# Antibody Fv mutations at the interface with a DUF5659 protein

The target was a DUF5659 domain-containing protein from Chlamydiia.

Target sequence (residues cited without a prefix): MKNDFKIIISSDLDYEDLCAEIYFDNQFVAILTQEKGFENLLIEIYPPENKKSWLFKFSEFENILKKAKEKLWEMQKK

Starting Fv (heavy chain H: and light chain L:, each numbered sequentially): VH: EVQLVESGGGLVQPGGSLRLSCAASGFTILDSPMHWVRQSPGKGLEWVARIRLDGSIIRYADSVKGRFTISADTSKNTAYLQMNSLRAEDTAIYYCSREYPYPPGVLDYWGQGTLVTVSS VL: DIQMTQSPILLSASVGDRVTITCRASQDIDILLAWYQQRTNGSPRLLIYSAILLHSGVPSRFSGSRSGTDFTLTISSLQPEDEADYYCQQTYKKPLTFGAGTKVEIK

Predicted complex (target, then binder):
Amino acid sequence: MKNDFKIIISSDLDYEDLCAEIYFDNQFVAILTQEKGFENLLIEIYPPENKKSWLFKFSEFENILKKAKEKLWEMQKK
Amino acid sequence: EVQLVESGGGLVQPGGSLRLSCAASGFTILDSPMHWVRQSPGKGLEWVARIRLDGSIIRYADSVKGRFTISADTSKNTAYLQMNSLRAEDTAIYYCSREYPYPPGVLDYWGQGTLVTVSS
Amino acid sequence: DIQMTQSPILLSASVGDRVTITCRASQDIDILLAWYQQRTNGSPRLLIYSAILLHSGVPSRFSGSRSGTDFTLTISSLQPEDEADYYCQQTYKKPLTFGAGTKVEIK
């Protein structure tokens, strides 16, 4: 078990623009969407399946959010 | 207990129409996207259509676009598939299924299916 | 469209055997793959999602793994009730696509 975050850039089934999906150990955590433009990113955060809440190290979660935003920009350069 | 029950299948000539129903219980179709998936000996499992009522998002496979219409009646907790201009290649068992919350596209509950036969 | 290629088409094994089924995606789909079981005269049943996560109520003898675009479903000790067809499905993008299936028979 790696206890790792993963970022997947894709067009979600619901959205027209590219999204950044965040996974932790293959379980979905959150999605960054840009339907109102990259400058107005929204994040939707989902609970874990078998627990009441996620427990992450603060610096690791902060870093993955930053990386997700950067990767989303990189994949759709303006 | 989650249950999905399809109905409305039958024998129809090419060019004909059928309307399939998918009655859901144990959850509300307002909370979960609903799918139609068909299964035939020649093509196996083939995704057909998806409806997400929250946001009115509807998607179709290219092979049925323009001929099939997915819809829902929330008061009956029922999804529908209107199939027009039916072709022999549409012959299959039609399943409805419920989408798992995330990731999208994972189908956690399926009905028992209803057979559609298109034959001249 | 993303093609999902399953192998073998047919697998015959004895109760207690370790069974492995393979599914290959025609392009990178990351972890976004599900496995389904379909018994004779039954409907598909979700076993695994996100390549490795076991769906609630599925026996622990089932497991999934990924190496690049190659995905594997393993049954660690085959039971009589595991006689079924098994399908993989990518959930990465529209249209959602399935493998052609693997039939597992009990000798």

All structures and effects on binding reported here were computed, and none was measured experimentally.

## Step 1

The L:p.Asp30Tyr, L:p.Ile31Arg variant was predicted to engage the target far less strongly than the starting design and was discarded. In CDR-L1, L:Asp30 had formed a salt bridge with Lys6 and touched Ile8, while L:Ile31 lay against Lys6, Ile8, Tyr23 and Asn26. The variant could not be placed reliably. Removing an acid and adding a base beside Lys6 may have replaced attraction with repulsion.

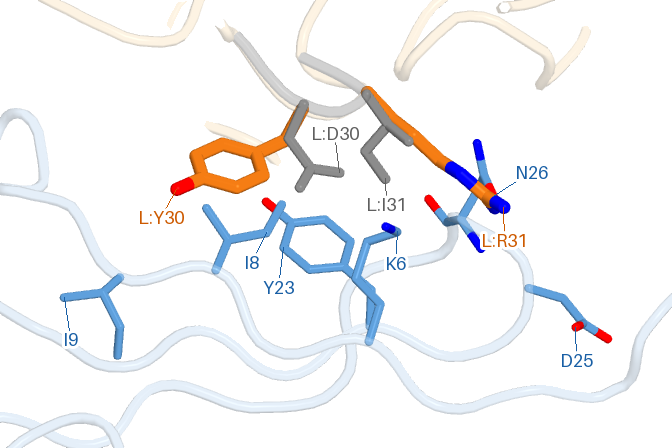
L:p.Asp30Tyr and L:p.Ile31Arg overlaid on the earlier pose near Lys6, Ile8 and Tyr23, with old side chains gray, new ones orange and target residues blue. The close-ups each come from a single predicted structure, whose polar contacts are dashed; some don't hold up in repeat predictions, and the text doesn't count them.

## Step 2

Predicted affinity after H:p.Gly55Lys and L:p.Tyr92Lys stood above that of the starting design, and both mutations were retained. In CDR-H2, H:Gly55 had made no lasting contact, whereas H:Lys55 formed a salt bridge with Glu44. In CDR-L3, L:Tyr92 had rested on Ser10, but L:Lys92 only grazed Ile9, Ser10 and Ser11. The new charge pair plausibly helped, although neither mutation was tested alone.

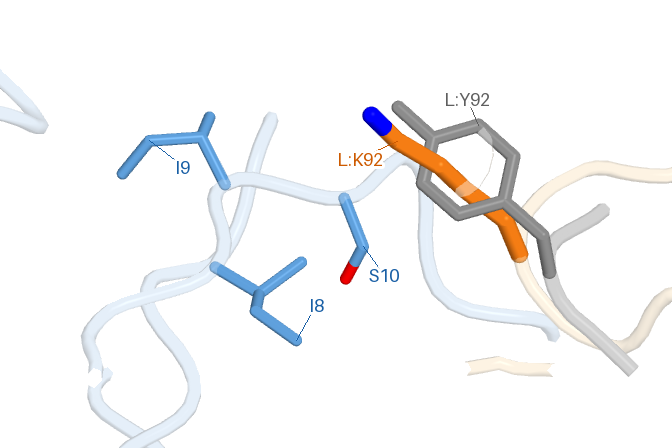
L:p.Tyr92Lys beside Ile8, Ile9 and Ser10.

## Step 3

L:p.Asp30Gly with L:p.Leu53Ile was expected to make binding much weaker, and the pair was dropped. Glycine removed the carboxylate that had paired with Lys6, while isoleucine reshaped a CDR-L2 side chain that had covered Asn26 and Gln27. No dependable pose emerged. As in step 1, loss of the salt bridge was a possible cause.

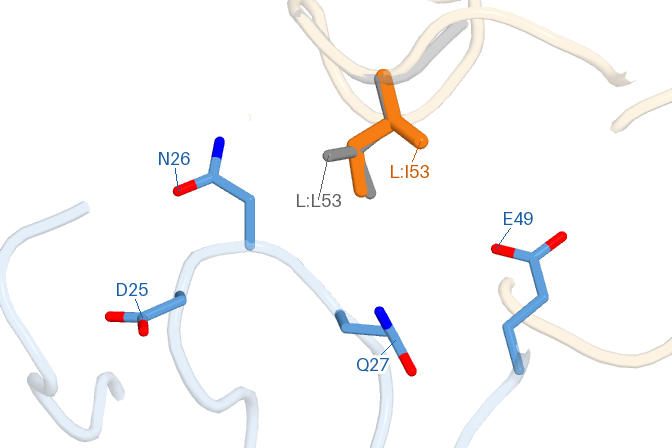
L:p.Leu53Ile overlaid on the earlier pose near Asn26 and Gln27.

## Step 4

H:p.Pro104Leu with L:p.Ile31Leu lost to the best design so far in predicted binding and was set aside. In CDR-H3, H:Pro104 had lain against Phe28, whereas H:Leu104 met Leu13 and Asp14. L:Leu31 kept Ile8, Tyr23 and Asn26 but no longer reached Lys6. H:Tyr102 also left Pro47, and H:Pro103 left Phe28, suggesting that the loop sat less well without the rigid proline.

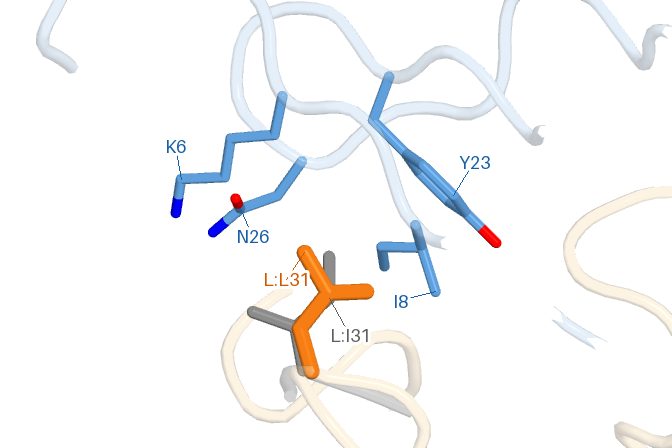
L:p.Ile31Leu among Lys6, Ile8, Tyr23 and Asn26.

## Step 5

The H:p.Arg52His, H:p.Ile57Val variant was predicted to engage the target more strongly and became the best design so far. H:His52 replaced the arginine's salt bridge to Asp14 with a hydrogen bond. H:Val57 touched Asp14 as isoleucine had, and H:Lys55 now did so too, although H:Arg59 lost its hydrogen bond to the Asp14 backbone. Smaller CDR-H2 side chains may have fitted more comfortably around this aspartate.

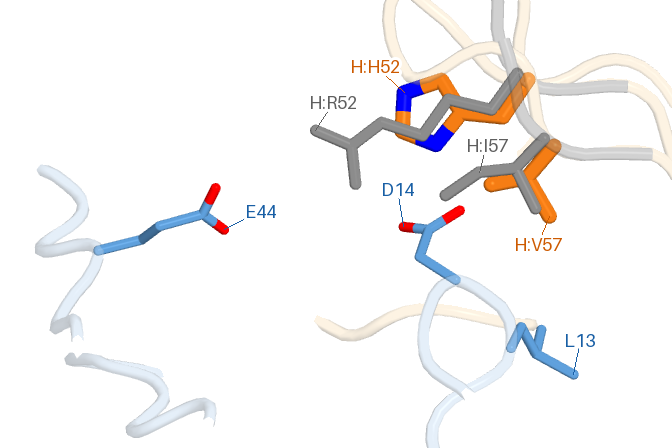
H:p.Arg52His and H:p.Ile57Val near Leu13, Asp14 and Glu44.

## Step 6

Computed affinity after L:p.Lys92Val fell below that of the best design so far, so lysine stayed. Lysine had brushed Ile9, Ser10 and Ser11, whereas valine brushed only the serines. Such faint contacts explained little, but a short, β-branched side chain may have lacked the reach to follow this target strand.

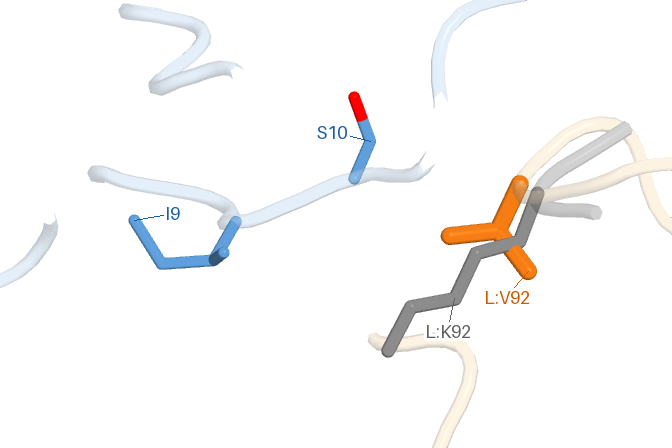
L:p.Lys92Val beside Ile9 and Ser10.

## Step 7

H:p.Val57Tyr with H:p.Glu99Val was expected to weaken binding greatly and was rejected. H:Tyr57 extended beyond Asp14 to Tyr15 and hydrogen-bonded to Glu35, while CDR-H3 position 99 traded a faint contact with Leu13 for one with Asp14. However, H:His52 lost its hydrogen bond to Asp14, H:Lys55 stopped touching that residue, and H:Arg59 released the Leu13 backbone. The bulky ring may have displaced better interactions than it supplied.

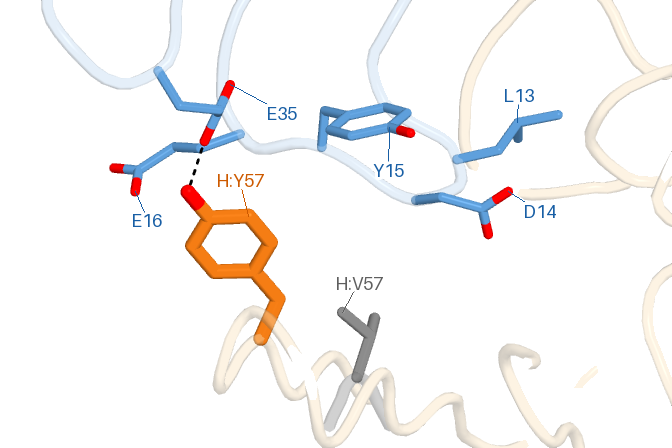
H:p.Val57Tyr near Asp14, Tyr15 and Glu35.

## Step 8

Against the best design so far, H:p.Pro103Lys with L:p.Lys93Asn held the advantage in predicted binding, and both were carried forward. H:Lys103 preserved the proline's packing against Tyr23 and Phe28 and added a hydrogen bond to Tyr23. L:Asn93 hydrogen-bonded to the Ser11 backbone, where lysine had made no stable contact. H:Lys55 gained a salt bridge to Asp14, and H:Tyr102 shifted from Phe28 and Tyr46 to Pro48 and Glu49. Any of these new interactions could have contributed.

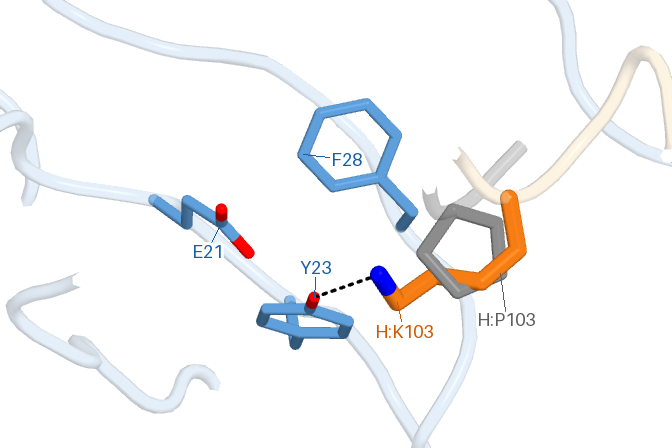
H:p.Pro103Lys beside Glu21, Tyr23 and Phe28.

## Step 9

The H:p.Arg59Tyr, L:p.Asn93Ala variant was predicted to engage the target about as strongly as the best design so far and was not adopted. H:Tyr59 gave up the arginine's salt bridge to Glu16 and hydrogen bond to the Leu13 backbone. L:Ala93 scarcely reached Ser11, and hydrogen bonds to that serine disappeared from L:92 through L:94. These losses did not account for the even result.

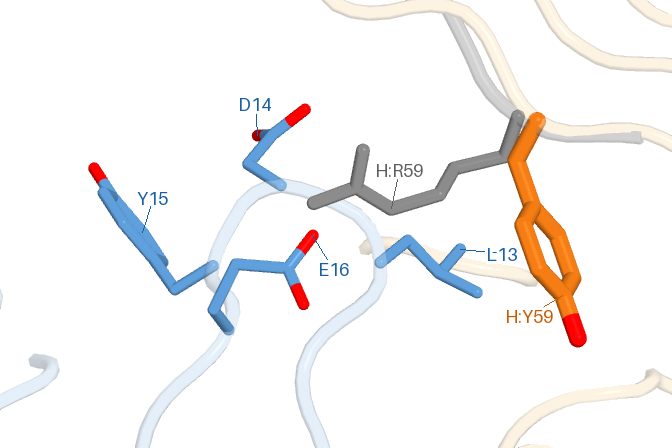
H:p.Arg59Tyr near Leu13, Asp14 and Glu16.

## Step 10

Modelled affinity after L:p.Leu32Ala exceeded that of the best design so far, and the mutation was kept. The CDR-L1 leucine had pressed against Ile8 and Tyr23, whereas alanine made no persistent contact. L:Ile31 also left Ile8, while framework residue H:Trp47 gained contact with Leu13. The contacts offered no clear explanation, although removing bulk may have let the Fv settle better elsewhere.

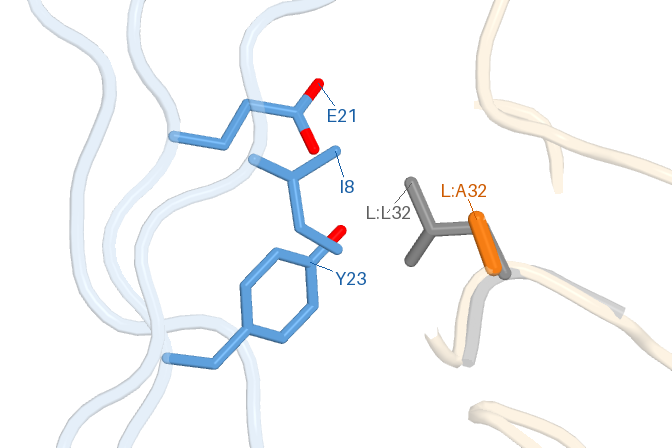
L:p.Leu32Ala near Ile8, Glu21 and Tyr23.

## Step 11

There was reason to expect much weaker binding with L:p.Ser50Glu and L:p.Asn93Arg, and neither was retained. In CDR-L2, L:Ser50 had nestled against Asn26 and hydrogen-bonded to its side chain and backbone, while L:Asn93 had held Ser11. The variant's position was uncertain. Long, charged side chains may not have fitted these close polar contacts, and glutamate would also have approached the acidic Asp25.

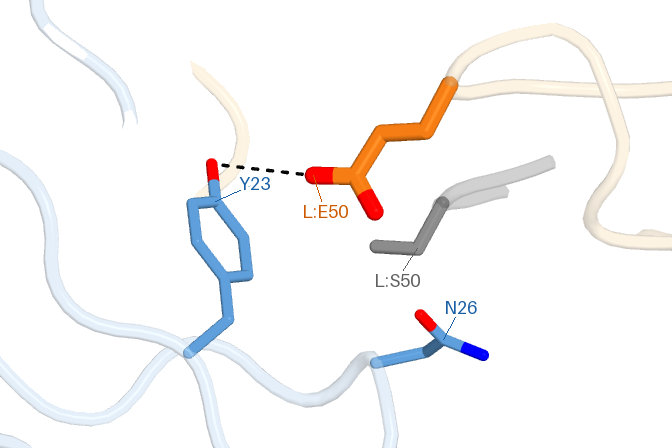
L:p.Ser50Glu beside Tyr23 and Asn26.

## Step 12

H:p.Gly105Asn roughly tied with the best design so far in predicted binding, so glycine remained. The asparagine hydrogen-bonded to Asp12 from a CDR-H3 position that had lacked regular contact, but L:Lys94 lost a hydrogen bond to Ser11. The gain and loss may have cancelled.

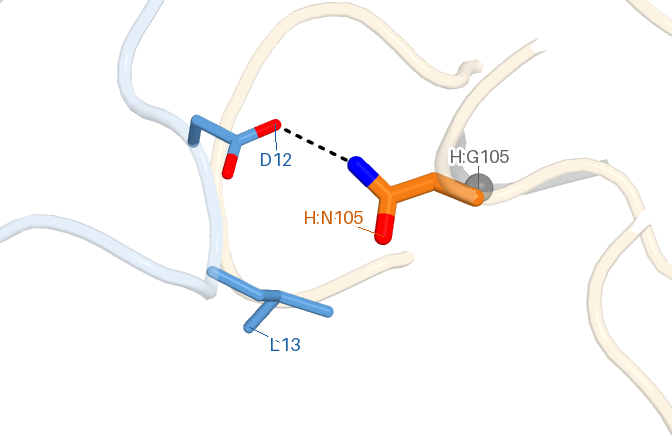
H:p.Gly105Asn beside Asp12 and Leu13.

## Step 13

The H:p.Tyr100Glu, L:p.Leu96Ala variant was predicted to engage the target far less strongly than the best design so far and was discarded. H:Tyr100 had lain against Glu49 and hydrogen-bonded to it, and L:Leu96 in CDR-L3 had covered Leu13. Neither replacement maintained contact, and H:Trp47 also left Leu13. Like-charge repulsion at Glu49 and poorer burial of Leu13 probably outweighed a new salt bridge from H:Lys103 to Glu49.

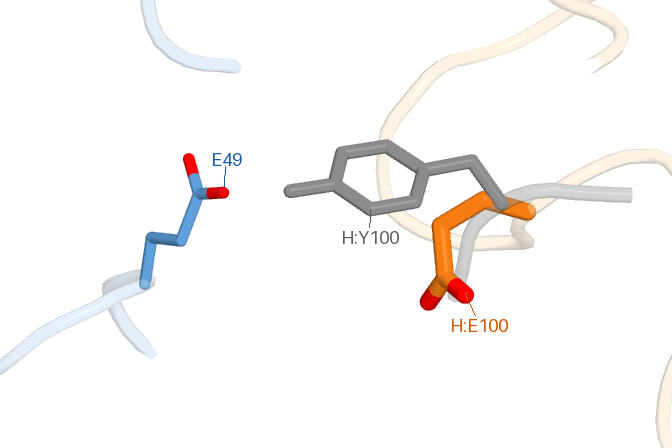
H:p.Tyr100Glu near Glu49.

## Step 14

Predicted affinity after H:p.Pro101Phe and L:p.Asp30Leu stood far below that of the best design so far, and the pair was dropped. H:Phe101 packed against Tyr46 and Pro47, where proline had only skimmed Tyr46. L:Leu30 met Ser10 instead of Lys6 and Ile8, forfeiting the salt bridge. H:His52 left Asp14 and H:Tyr100 no longer packed against Glu49, suggesting that the whole Fv had shifted.

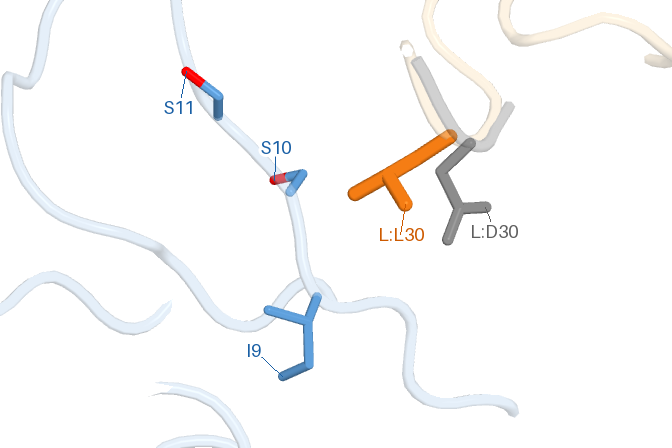
L:p.Asp30Leu near Ile9, Ser10 and Ser11, with the old binder overlaid on the new pose.

## Step 15

H:p.Arg52His had been retained since step 5; following it with H:p.His52Asn and L:p.Lys92Leu was expected to leave binding about the same, and the new pair was not kept. H:Asn52 preserved the hydrogen bond to Asp14 without the histidine's packing. L:Leu92 lay against Ile8 and Ser10, as lysine by then did, but lacked its backbone hydrogen bond with Ser11. Side-chain reach may therefore have mattered more than charge at L:92.

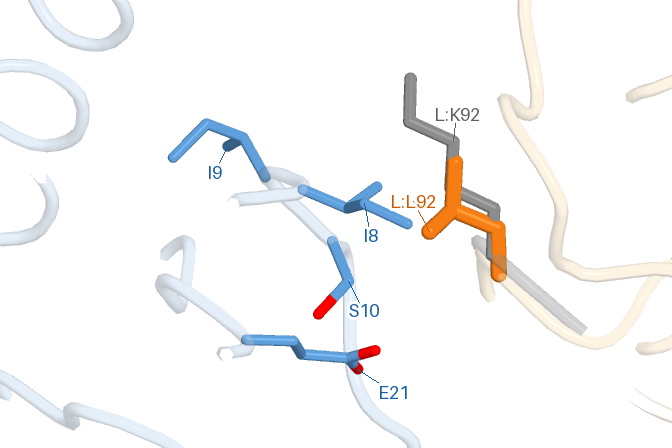
L:p.Lys92Leu beside Ile8, Ile9, Ser10 and Glu21.

## Step 16

H:p.Arg59Lys with L:p.Ile52Val drew about level with the best design so far in computed binding and was not adopted. H:Lys59 reproduced the arginine's contacts with Leu13 and salt bridge to Glu16, and L:Val52 in CDR-L2 still touched Asn26. L:Ser50 lost part of its hold on Asn26, and L:Lys94 lost a hydrogen bond to Ser11. Both conservative mutations apparently preserved enough of the original chemistry.

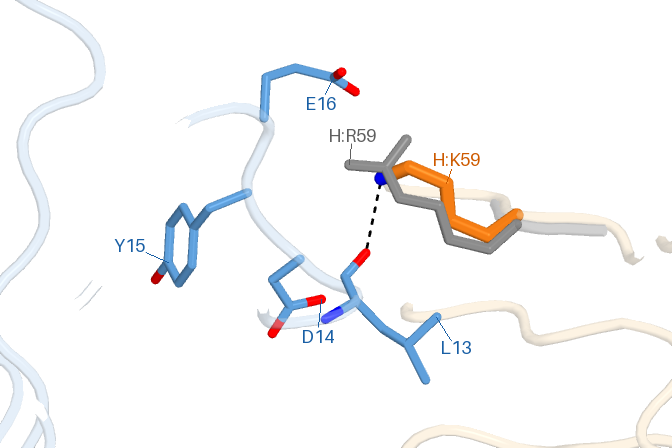
H:p.Arg59Lys near Leu13, Asp14 and Glu16.

## Step 17

The L:p.Ala51Glu, L:p.Lys92Arg variant was predicted to engage the target more strongly than the best design so far and replaced it. L:Glu51 in CDR-L2 only grazed Asn26, from a position previously without lasting contact. L:Arg92 kept the lysine's interactions with Ile8, Ser10 and Ser11 and added a hydrogen bond to the Ile9 backbone. The longer side chain and its guanidinium group may have helped, although their effect was not isolated.

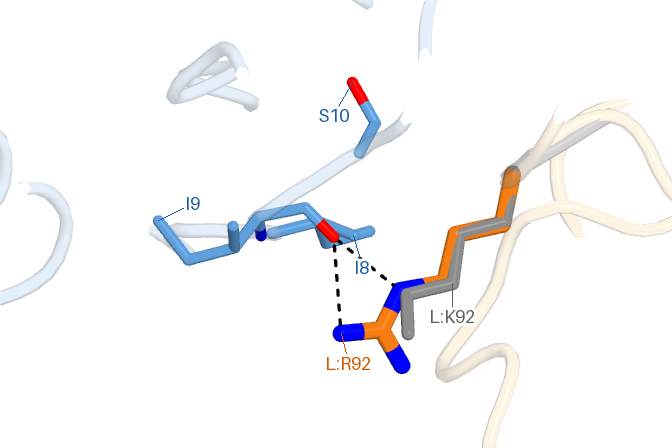
L:p.Lys92Arg beside Ile8, Ile9 and Ser10.

## Final design and interface preferences

The step 17 variant was the best overall, with a confidently modelled interface and far stronger predicted binding than the start. It carried H:p.Arg52His, H:p.Gly55Lys, H:p.Ile57Val, H:p.Pro103Lys, L:p.Leu32Ala, L:p.Ala51Glu, L:p.Tyr92Arg and L:p.Lys93Asn.

Final Fv sequence: VH: EVQLVESGGGLVQPGGSLRLSCAASGFTILDSPMHWVRQSPGKGLEWVARIHLDKSVIRYADSVKGRFTISADTSKNTAYLQMNSLRAEDTAIYYCSREYPYKPGVLDYWGQGTLVTVSS VL: DIQMTQSPILLSASVGDRVTITCRASQDIDIALAWYQQRTNGSPRLLIYSEILLHSGVPSRFSGSRSGTDFTLTISSLQPEDEADYYCQQTRNKPLTFGAGTKVEIK

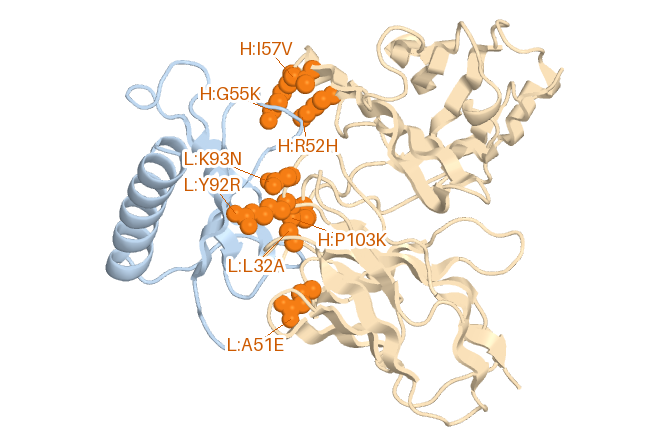
The final complex, with the target pale blue, the binder pale orange and side chains that differ from the start as orange spheres.

Because most mutations came in pairs, the preferences at individual positions remained tentative. Around Asp14 and Glu44, the predictions favored bases at H:50 and H:55, a compact hydrogen-bonding residue at H:52 and a small aliphatic one at H:57. Leu13 was best enclosed by the hydrophobic H:Trp47 and L:Leu96. In CDR-H3, the favored arrangement placed H:Tyr100 against Glu49, H:Lys103 against Tyr23 and Phe28, and prolines at H:101 and H:104.

On the light chain, the predictions favored an acid at L:30 opposite Lys6, isoleucine at L:31, a small side chain at L:32, serine at L:50 against Asn26 and a long side chain at L:92 along Ile8 to Ser11. H:59 and H:105 appeared more tolerant. The changes to avoid were those found in the weaker predicted binders: loss of L:Asp30, an acid at H:100 or L:50, a bulky ring at H:57 or H:101, and short side chains at L:92 or L:96.